Engineer: What are we designing against? The target is a nuclear transport factor 2 family protein from Parashewanella, possibly one domain of it, and the binder is a 92-residue minibinder.
Target sequence: MKRIATLILGTVFSLAISASDFDAEKFAKDYYQALINTQAPNATDKDIEHYLSFLKDDVGNQHIPYQPDDTRAKGAIERFRKGMTYYLGSHTSYEAKLIETNVGDGFIILKFYNKASGIHPQTKQKNSYAENVMEVLELEEGKVARIRRYTY
Starting binder sequence: SIFKEAKELLQKIQKEGRYTNEKRDELKKLLERIYKEGEAEVKASKNPEENVENLKILVKMLEALVDGDFPSVAELPIEIRLAIQVLSKILS

Folding the sequences together gives this model.
């Protein structure tokens, strides 16, 4: 049982998981929804963990032009968790609109509008923004390996 | 002082408009020195009670810059500007 299950799991289960079950269109929409759910005024740590589940453990994160590095490194998920937790619940309002998704071989393009108001968690200063965002998501093994973000 | 060095680094980042991994590493080294020396320096300042609280605020923002990553709502992390403001208070 254990030896047979191990061999079968390594061979048969991998084939069953990898065989055309990945729906890139659904993944794009689910990723988007998970992302914007973390930005809501009533967001929780569970929303953050759900979003992080879409990402490779070493995910690269690039925001052009002001954060140009896209380094994939150990600890990337913990860095995201710390940063997202730091801002959790800081928005007093949040609105997003999905504009477009495109899927290609090993990548997704996601365009959306978002608008927010909030209060900085440390200084209590008020902030607001409204912007169009494009994310290019490079995929590996059904998860996001790199995020390349642009505002337009 | 370590606070002046931190302010100057953050001002360089703000002027350049880019927060690179190199700058993150430089800021991490300054944060480590702030952990060791910062409390003693603010307690010796003109306004020690206020600056102990300003130090707490500063450290939280620097930790977010150094150890965090996040979906930015601004092109450059706002903590760079806010930390400069807090450092100016500590140095005044």
């Amino acid at each position: 049982m254990k030896r047979i299950a191990t061999l079968i799991l390594g061979t048969v289960f991998s084939l069953a998981i990898s065989a055309s079950d990945f729906d890139a269109e659904k993944f794009a929409k689910d990723y988007y929804q998970a992302l914007i759910n973390t930005q809501a005024p009533n967001a929780t740590d569970k929303d953050i963990e759900h979003y992080l589940s879409f990402l490779k453990d070493d995910v690269g994160n690039q925001h052009i032009p002001y954060q140009p590095d896209d380094t994939r490194a150990k600890g990337a998920i913990e860095r995201f968790r710390k940063g997202m937790t730091y801002y959790l619940g800081s928005h007093t309002s949040y609105e997003a609109k999905l504009i477009e998704t495109n899927v290609g071989d090993g990548f997704i393009i996601l365009k959306f509008y978002n608008k927010a108001s909030g209060i900085h968690p440390q200084t209590k200063q008020k902030n607001s923004y409204a912007e169009n965002v494009m994310e290019v998501l490079e995929l590996e093994e059904g998860k996001v390996a790199r995020i390349r973000r642009y505002t337009y | 002082s370590i606070f002046k060095e931190a302010k100057e680094l953050l001002q360089k980042i703000q002027k350049e408009g880019r927060y690179t991994n190199e700058k993150r590493d430089e800021l991490k080294k300054l944060l480590e020195r702030i952990y060791k020396e910062g409390e003693a320096e603010v307690k010796a300042s003109k306004n020690p009670e206020e600056n102990v609280e300003n130090l707490k605020i500063l450290v939280k923002m620097l930790e977010a810059l150094v150890d965090g990553d996040f979906p930015s709502v601004a092109e450059l992390p706002i903590e760079i500007r806010l930390a400069i403001q807090v450092l100016s208070k500590i140095l005044s």

Analyst: The site mixes aromatic, polar and positively charged residues. Target Tyr66 sits in a loop with Gln67, Pro68 and Asp69; Phe80, Tyr86 and Tyr87 add aromatic surface, and Arg79, Lys82 and Arg149 add positive charge. The binder meets them mainly with helices 3 and 4 and the loop between. All structures here are modelled, and each better-or-worse call is derived from the modelled interface, not from a measurement. Whether any design really binds is unknown.

Engineer: Step 1 is A64I + G68E. Binder Ala64, in helix 3, packs against target Tyr86; Gly68, in the following loop, lightly touches target Arg79, Lys82 and Gly83. Is the changed binder predicted to attach better than the starting design?

Analyst: No, it is predicted to attach far less well, so the start remains the working design. The binder moves to a different placement, where Ile64 only grazes target Asn102 and Ile109 and Glu68 has no lasting contact. Both new side chains are larger, so crowding may be the reason.

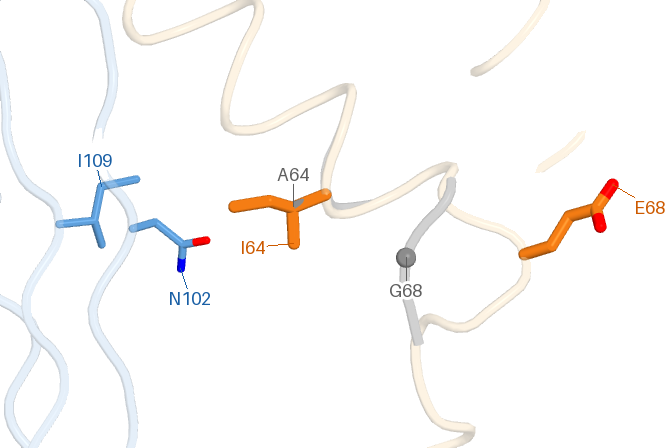
Close-up of A64I + G68E with target Asn102 and Ile109, the old binder laid onto the new pose; old side chains are gray, new ones orange and target residues blue. Here and below, any dashes link polar atoms that lie close in one sampled model; some don't hold up in repeat predictions, and the text doesn't count them.

Engineer: Step 2 is N21K + D67E. Asn21, in binder helix 2, hydrogen-bonds to target Thr71, while its backbone bonds to target Asp69. Asp67, in helix 3, lightly touches target Arg79 and Lys82. Does the predicted binder become less sticky?

Analyst: Yes, much less sticky by prediction, and neither change is kept. The model gives no dependable placement, so new contacts can't be read. Lysine is longer than asparagine and may not replace its bond to Thr71, but the two changes aren't separated.

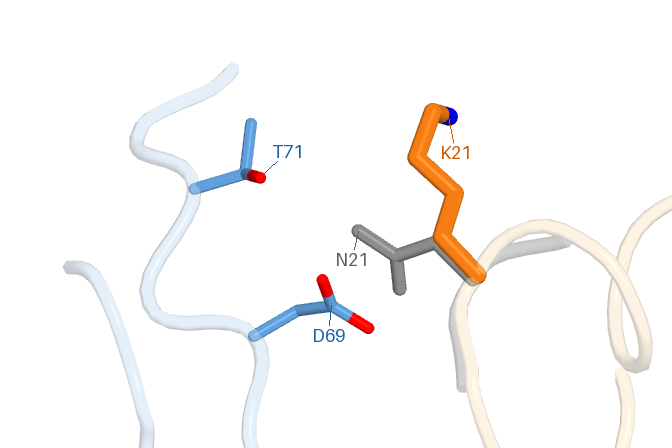
Close-up of N21K with target Asp69 and Thr71, the variant laid onto the earlier design's pose.

Engineer: Step 3 is D69H + E75V. Asp69, in the loop between helices 3 and 4, hydrogen-bonds to target Asn61, packs on Arg79 and Phe80, and pairs backbone to backbone with Arg79. Glu75, in helix 4, packs on target Tyr66. Is the association predicted to be less stable?

Analyst: Yes, far less stable in the prediction, and the working design stands. Again the variant has no trustworthy docked position. Losing two acids, one of them beside target Arg79, plausibly hurts, though the pair can't be split.

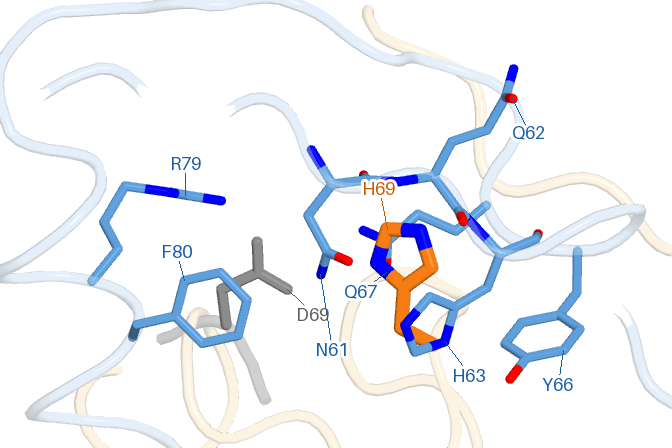
Close-up of D69H with target Asn61, Arg79 and Phe80 among the residues drawn, the variant laid onto the earlier design's pose.

Engineer: Step 4 is G68P + A74P. Gly68 makes the light loop contacts already described, and Ala74, near the start of binder helix 4, lightly touches target Tyr66. Is the variant likely to gain or lose predicted affinity?

Analyst: It is likely to lose affinity, by a wide predicted margin, so both changes are dropped. The modelled placement is too uncertain to interpret. Proline restricts the backbone, which may disturb the loop, the helix or both.

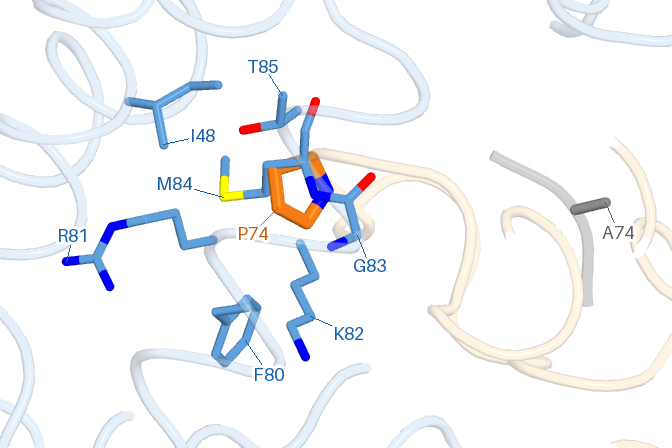
Close-up of A74P with target Phe80, Lys82 and Met84 among the residues drawn, the variant laid onto the earlier design's pose.

Engineer: Step 5 is R24V + I57V. Arg24, in binder helix 2, packs on target Arg79, placing two positive charges close together. Ile57, in helix 3, packs on target Gln122. Does this pair attach better in the prediction?

Analyst: Yes, it is predicted to attach better, and both changes carry forward. Val57 still packs on Gln122, while Val24 has no steady contact with the target. Binder Arg18 loses its packing on target Pro68. Removing the like-charge neighbour of Arg79 is a likely reason, but I57V came with it.

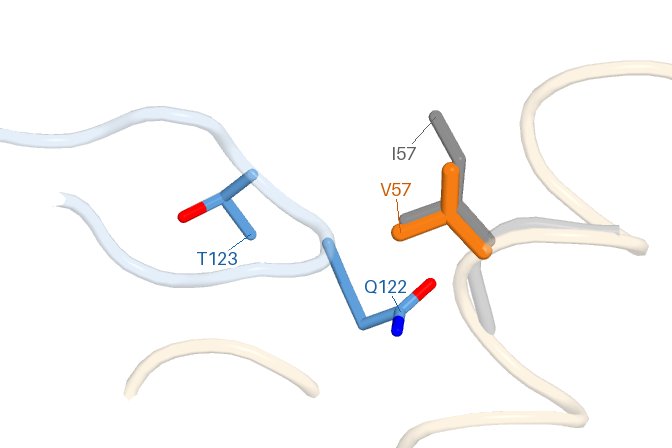
Close-up of I57V with target Gln122 and Thr123.

Engineer: With Val24 and Val57 in place, step 6 is E75Q + L82M. Glu75 packs on target Tyr66; Leu82, further along helix 4, packs on target His120 and Thr123. Is the new version predicted to be less sticky?

Analyst: Yes, far less sticky by prediction, so the working design keeps Glu75 and Leu82. No reliable placement emerges. Both swaps are modest in size, and the contacts don't explain so large a drop.

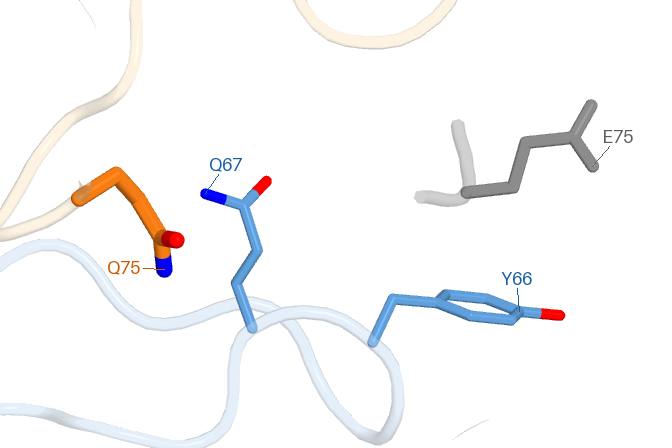
Close-up of E75Q with target Tyr66 and Gln67, the variant laid onto the earlier design's pose.

Engineer: Step 7 is D67E + V73L. Asp67 lightly touches target Arg79 and Lys82. Val73, at the start of helix 4, packs on target His63, and its backbone bonds to His63 and Arg149. Does the change make the modelled association less stable?

Analyst: Yes, much less stable as predicted, and neither change is carried forward. The binder's position can't be modelled with confidence. Each new side chain resembles the old one but is larger; the contacts alone don't show why that would matter so much.

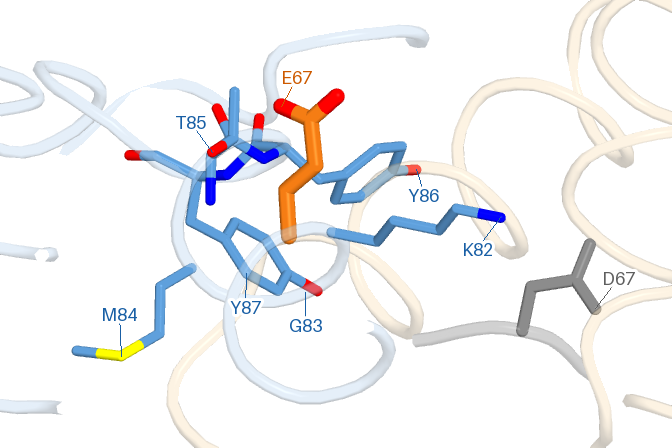
Close-up of D67E with target Lys82, Gly83 and Tyr86 among the residues drawn, the variant laid onto the earlier design's pose.

Engineer: Step 8 is S72R + E79K. Ser72, in the loop before helix 4, lightly touches target Arg149. Glu79, within that helix, packs on target Tyr86 and hydrogen-bonds to Tyr87 and His120. Would predicted affinity rise or fall?

Analyst: It would probably fall, and the predicted loss is large; the working design is unchanged. The model doesn't commit to a binding position. Arg72 would bring positive charge toward Arg149, and Lys79 reverses the charge of Glu79, so either could contribute.

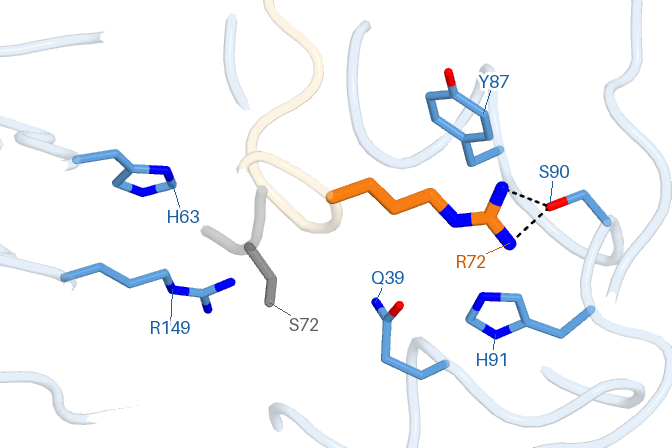
Close-up of S72R with target His63, Tyr87 and Arg149 among the residues drawn.

Engineer: Step 9 is L82T + Q85H. Leu82 packs on target His120 and Thr123, and Gln85, nearer the binder's end, hydrogen-bonds to target Gln125. Is this variant predicted to attach better than before?

Analyst: No, it is predicted to attach far less well, and both changes are rejected. The binder relocates: Thr82 packs on target Phe107 and Ile109, while His85 bonds to Asn102 and packs on Gly104 and Phe107. Threonine is smaller and more polar than leucine, which may weaken the original packing.

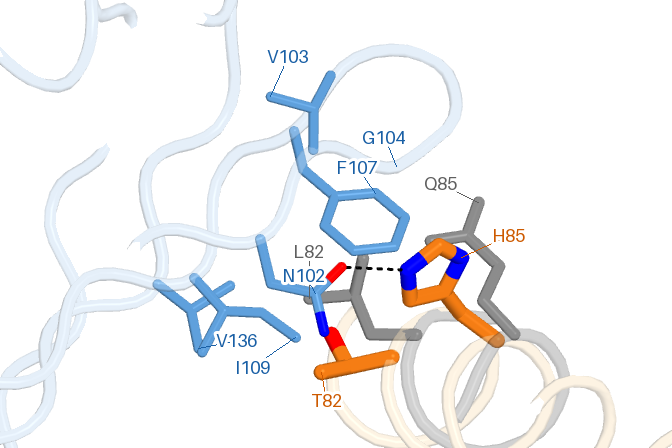
Close-up of L82T + Q85H with target Asn102, Phe107 and Ile109 among the residues drawn, the old binder laid onto the new pose.

Engineer: Step 10 is D69N + V73S. Asp69 bonds to target Asn61 and sits against Arg79 and Phe80; Val73 packs on target His63 and makes backbone bonds to His63 and Arg149. Does predicted stickiness drop?

Analyst: Yes, sharply in the prediction, so Asp69 and Val73 stay. The pose shifts: Asn69 packs on target Pro68 and its backbone bonds to Gln62, while Ser73 holds no steady contact. Asparagine removes the negative charge near Arg79, and serine removes greasy surface; either may matter.

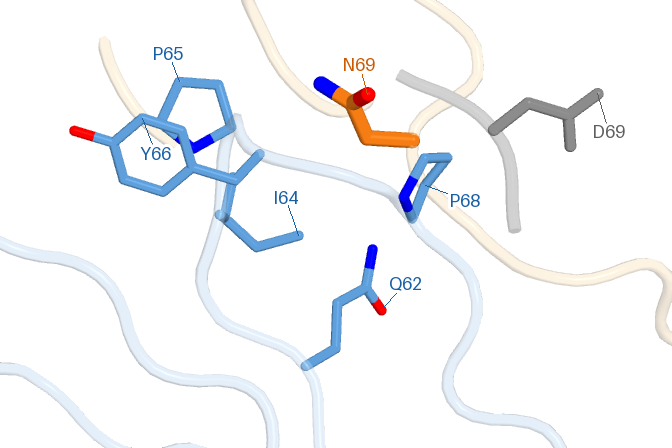
Close-up of D69N with target Gln62, Tyr66 and Pro68 among the residues drawn, the old binder laid onto the new pose.

Engineer: Step 11 is E79H + R81N. Glu79 packs on target Tyr86 and bonds to Tyr87 and His120. Arg81, also in helix 4, lightly touches target Gln125 and Asn127. Is the association predicted to become less stable?

Analyst: No, predicted stability is about the same, and the changes aren't adopted. His79 keeps all of Glu79's listed contacts; Asn81 loses its light ones. Elsewhere, binder Arg18 and Val73 gain packing while Pro71 and Glu75 lose some. Histidine is also polar, which may be why it can stand in for glutamate here.

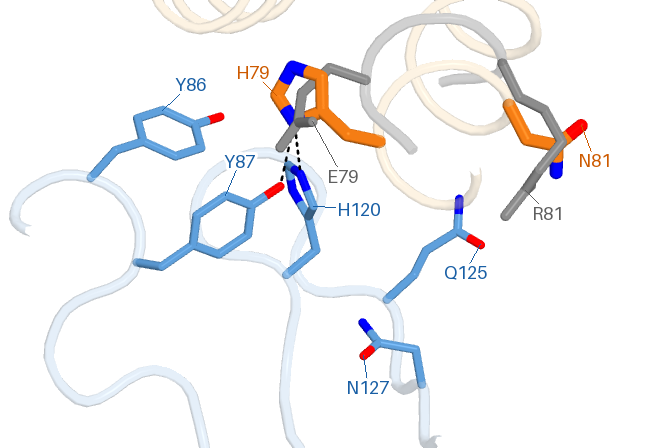
Close-up of E79H + R81N with target Tyr86, Tyr87 and His120 among the residues drawn.

Engineer: Step 12 is Y19F + P77K. Tyr19, in a binder loop, pairs backbone to backbone with target Tyr66; Pro77, in helix 4, packs on target Gln67. Is predicted affinity likely to be gained or lost?

Analyst: Likely gained: the prediction is better, and both changes join the working design. Phe19 keeps the backbone pairing and now packs on Tyr66, as does Lys77. Binder Asp69 trades its contacts with Asn61 for a salt bridge to Arg79. Extra aromatic packing from Phe19 is a plausible contributor, but the changes came together.

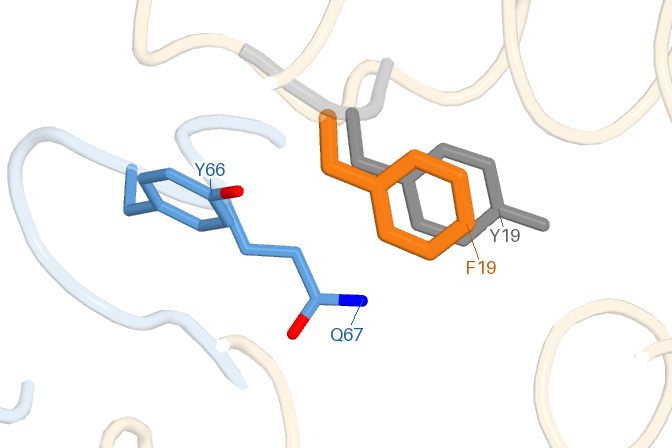
Close-up of Y19F with target Tyr66 and Gln67.

Engineer: Now with Phe19 and Lys77, step 13 is F70A + S72W. Phe70, in the loop before helix 4, packs on target Gly83 and Tyr87, and its backbone bonds to His63. Ser72 lightly touches target His63 and Tyr129. Does this attach better in the prediction?

Analyst: No, far less well as predicted, so Phe70 and Ser72 remain. No convincing placement is found. Alanine gives up Phe70's large aromatic surface, while tryptophan adds bulk next door; the pair doesn't show which does more harm.

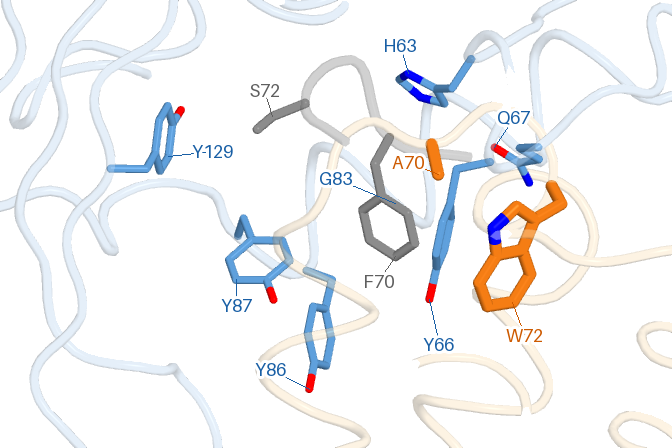
Close-up of F70A + S72W with target His63, Gly83 and Tyr87 among the residues drawn, the variant laid onto the earlier design's pose.

Engineer: Step 14 is A74M + E75M. Ala74 packs on target Tyr129. Glu75 now packs on target Tyr87 and Tyr129, bonds to His91, and makes a backbone bond to Tyr87. Is this version predicted to be less sticky?

Analyst: No, it is predicted to be about equally sticky, and the working design stays as it is. Met74 adds packing on target Glu131. Met75 keeps the packing and backbone bond but loses the bond to His91. Added greasy surface may offset that lost polar contact.

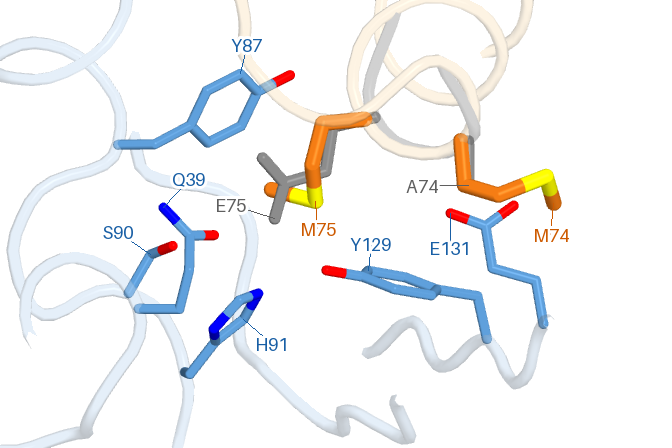
Close-up of A74M + E75M with target Tyr87, His91, Tyr129 and Glu131 among the residues drawn.

Engineer: Step 15 is V59I + E75F. Val59, in helix 3, has no steady target contact; Glu75 has the contacts just described. Does the change make the predicted association less stable?

Analyst: Yes, far less stable by prediction, and neither change is kept. The variant lacks a dependable modelled pose. Since Met75 held up in the previous step, losing the acid doesn't by itself account for this; phenylalanine's rigid bulk might, but V59I could also contribute.

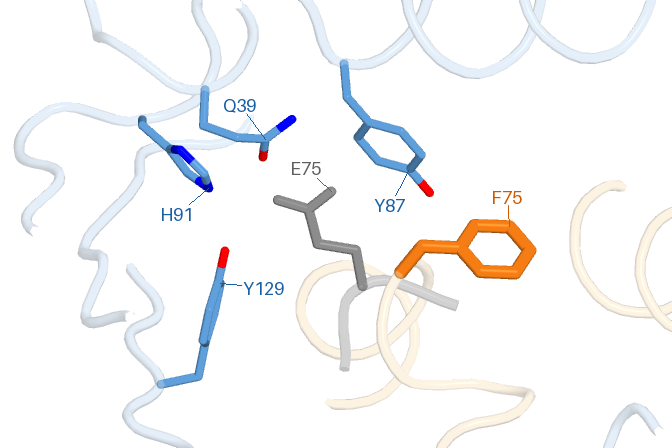
Close-up of E75F with target Tyr87, His91 and Tyr129 among the residues drawn.

Engineer: Which design is best overall, then?

Analyst: The one from step 12, carrying R24V, I57V, Y19F and P77K. It is predicted to bind far better than the start.
Final binder sequence: SIFKEAKELLQKIQKEGRFTNEKVDELKKLLERIYKEGEAEVKASKNPEENVENLKVLVKMLEALVDGDFPSVAELKIEIRLAIQVLSKILS

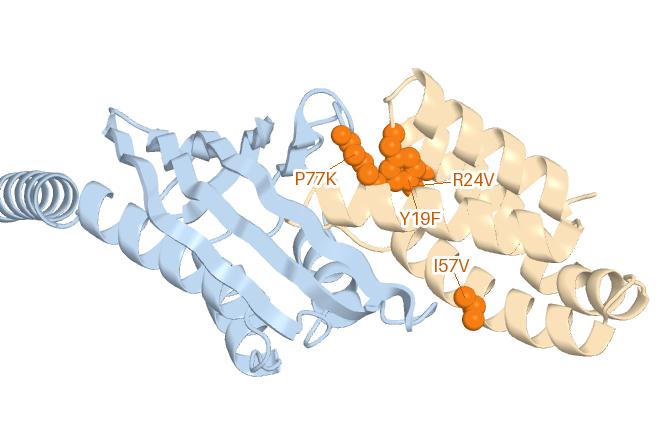
The whole final complex, target pale blue and binder pale orange, with side chains that differ from the start as orange spheres.

Engineer: What does this target want from a binder?

Analyst: The predictions favor an acid at binder position 69, beside target Arg79: histidine and asparagine both fared far worse, though each had a partner change. At 70 they favor a large aromatic against Gly83 and Tyr87, and at 19 an aromatic against Tyr66, where Lys77 also packs. Position 24, near Arg79, looks better uncharged than positive.

Along the helices, small Ala64 suits Tyr86, and Val57 suits Gln122. Val73 and Leu82 supply greasy packing, on His63, Tyr66 and Thr151 and on His120, Thr123 and Gln125 respectively. Position 79 favors a polar side chain that can bond to Tyr87 and His120; glutamate and histidine both keep those contacts. Position 75 accepts glutamate or, alongside Met74, methionine. Asn21 is worth keeping for its bonds to Asp69 and Thr71.

What to avoid, again as the predictions lean: positive charge near Arg79 or Arg149, proline at 68 or 74, and added bulk at 64 or 68. Even small swaps at 67, 73 and 82 went with large predicted losses. All these lessons come from paired changes, so testing each change alone would show which ones hold.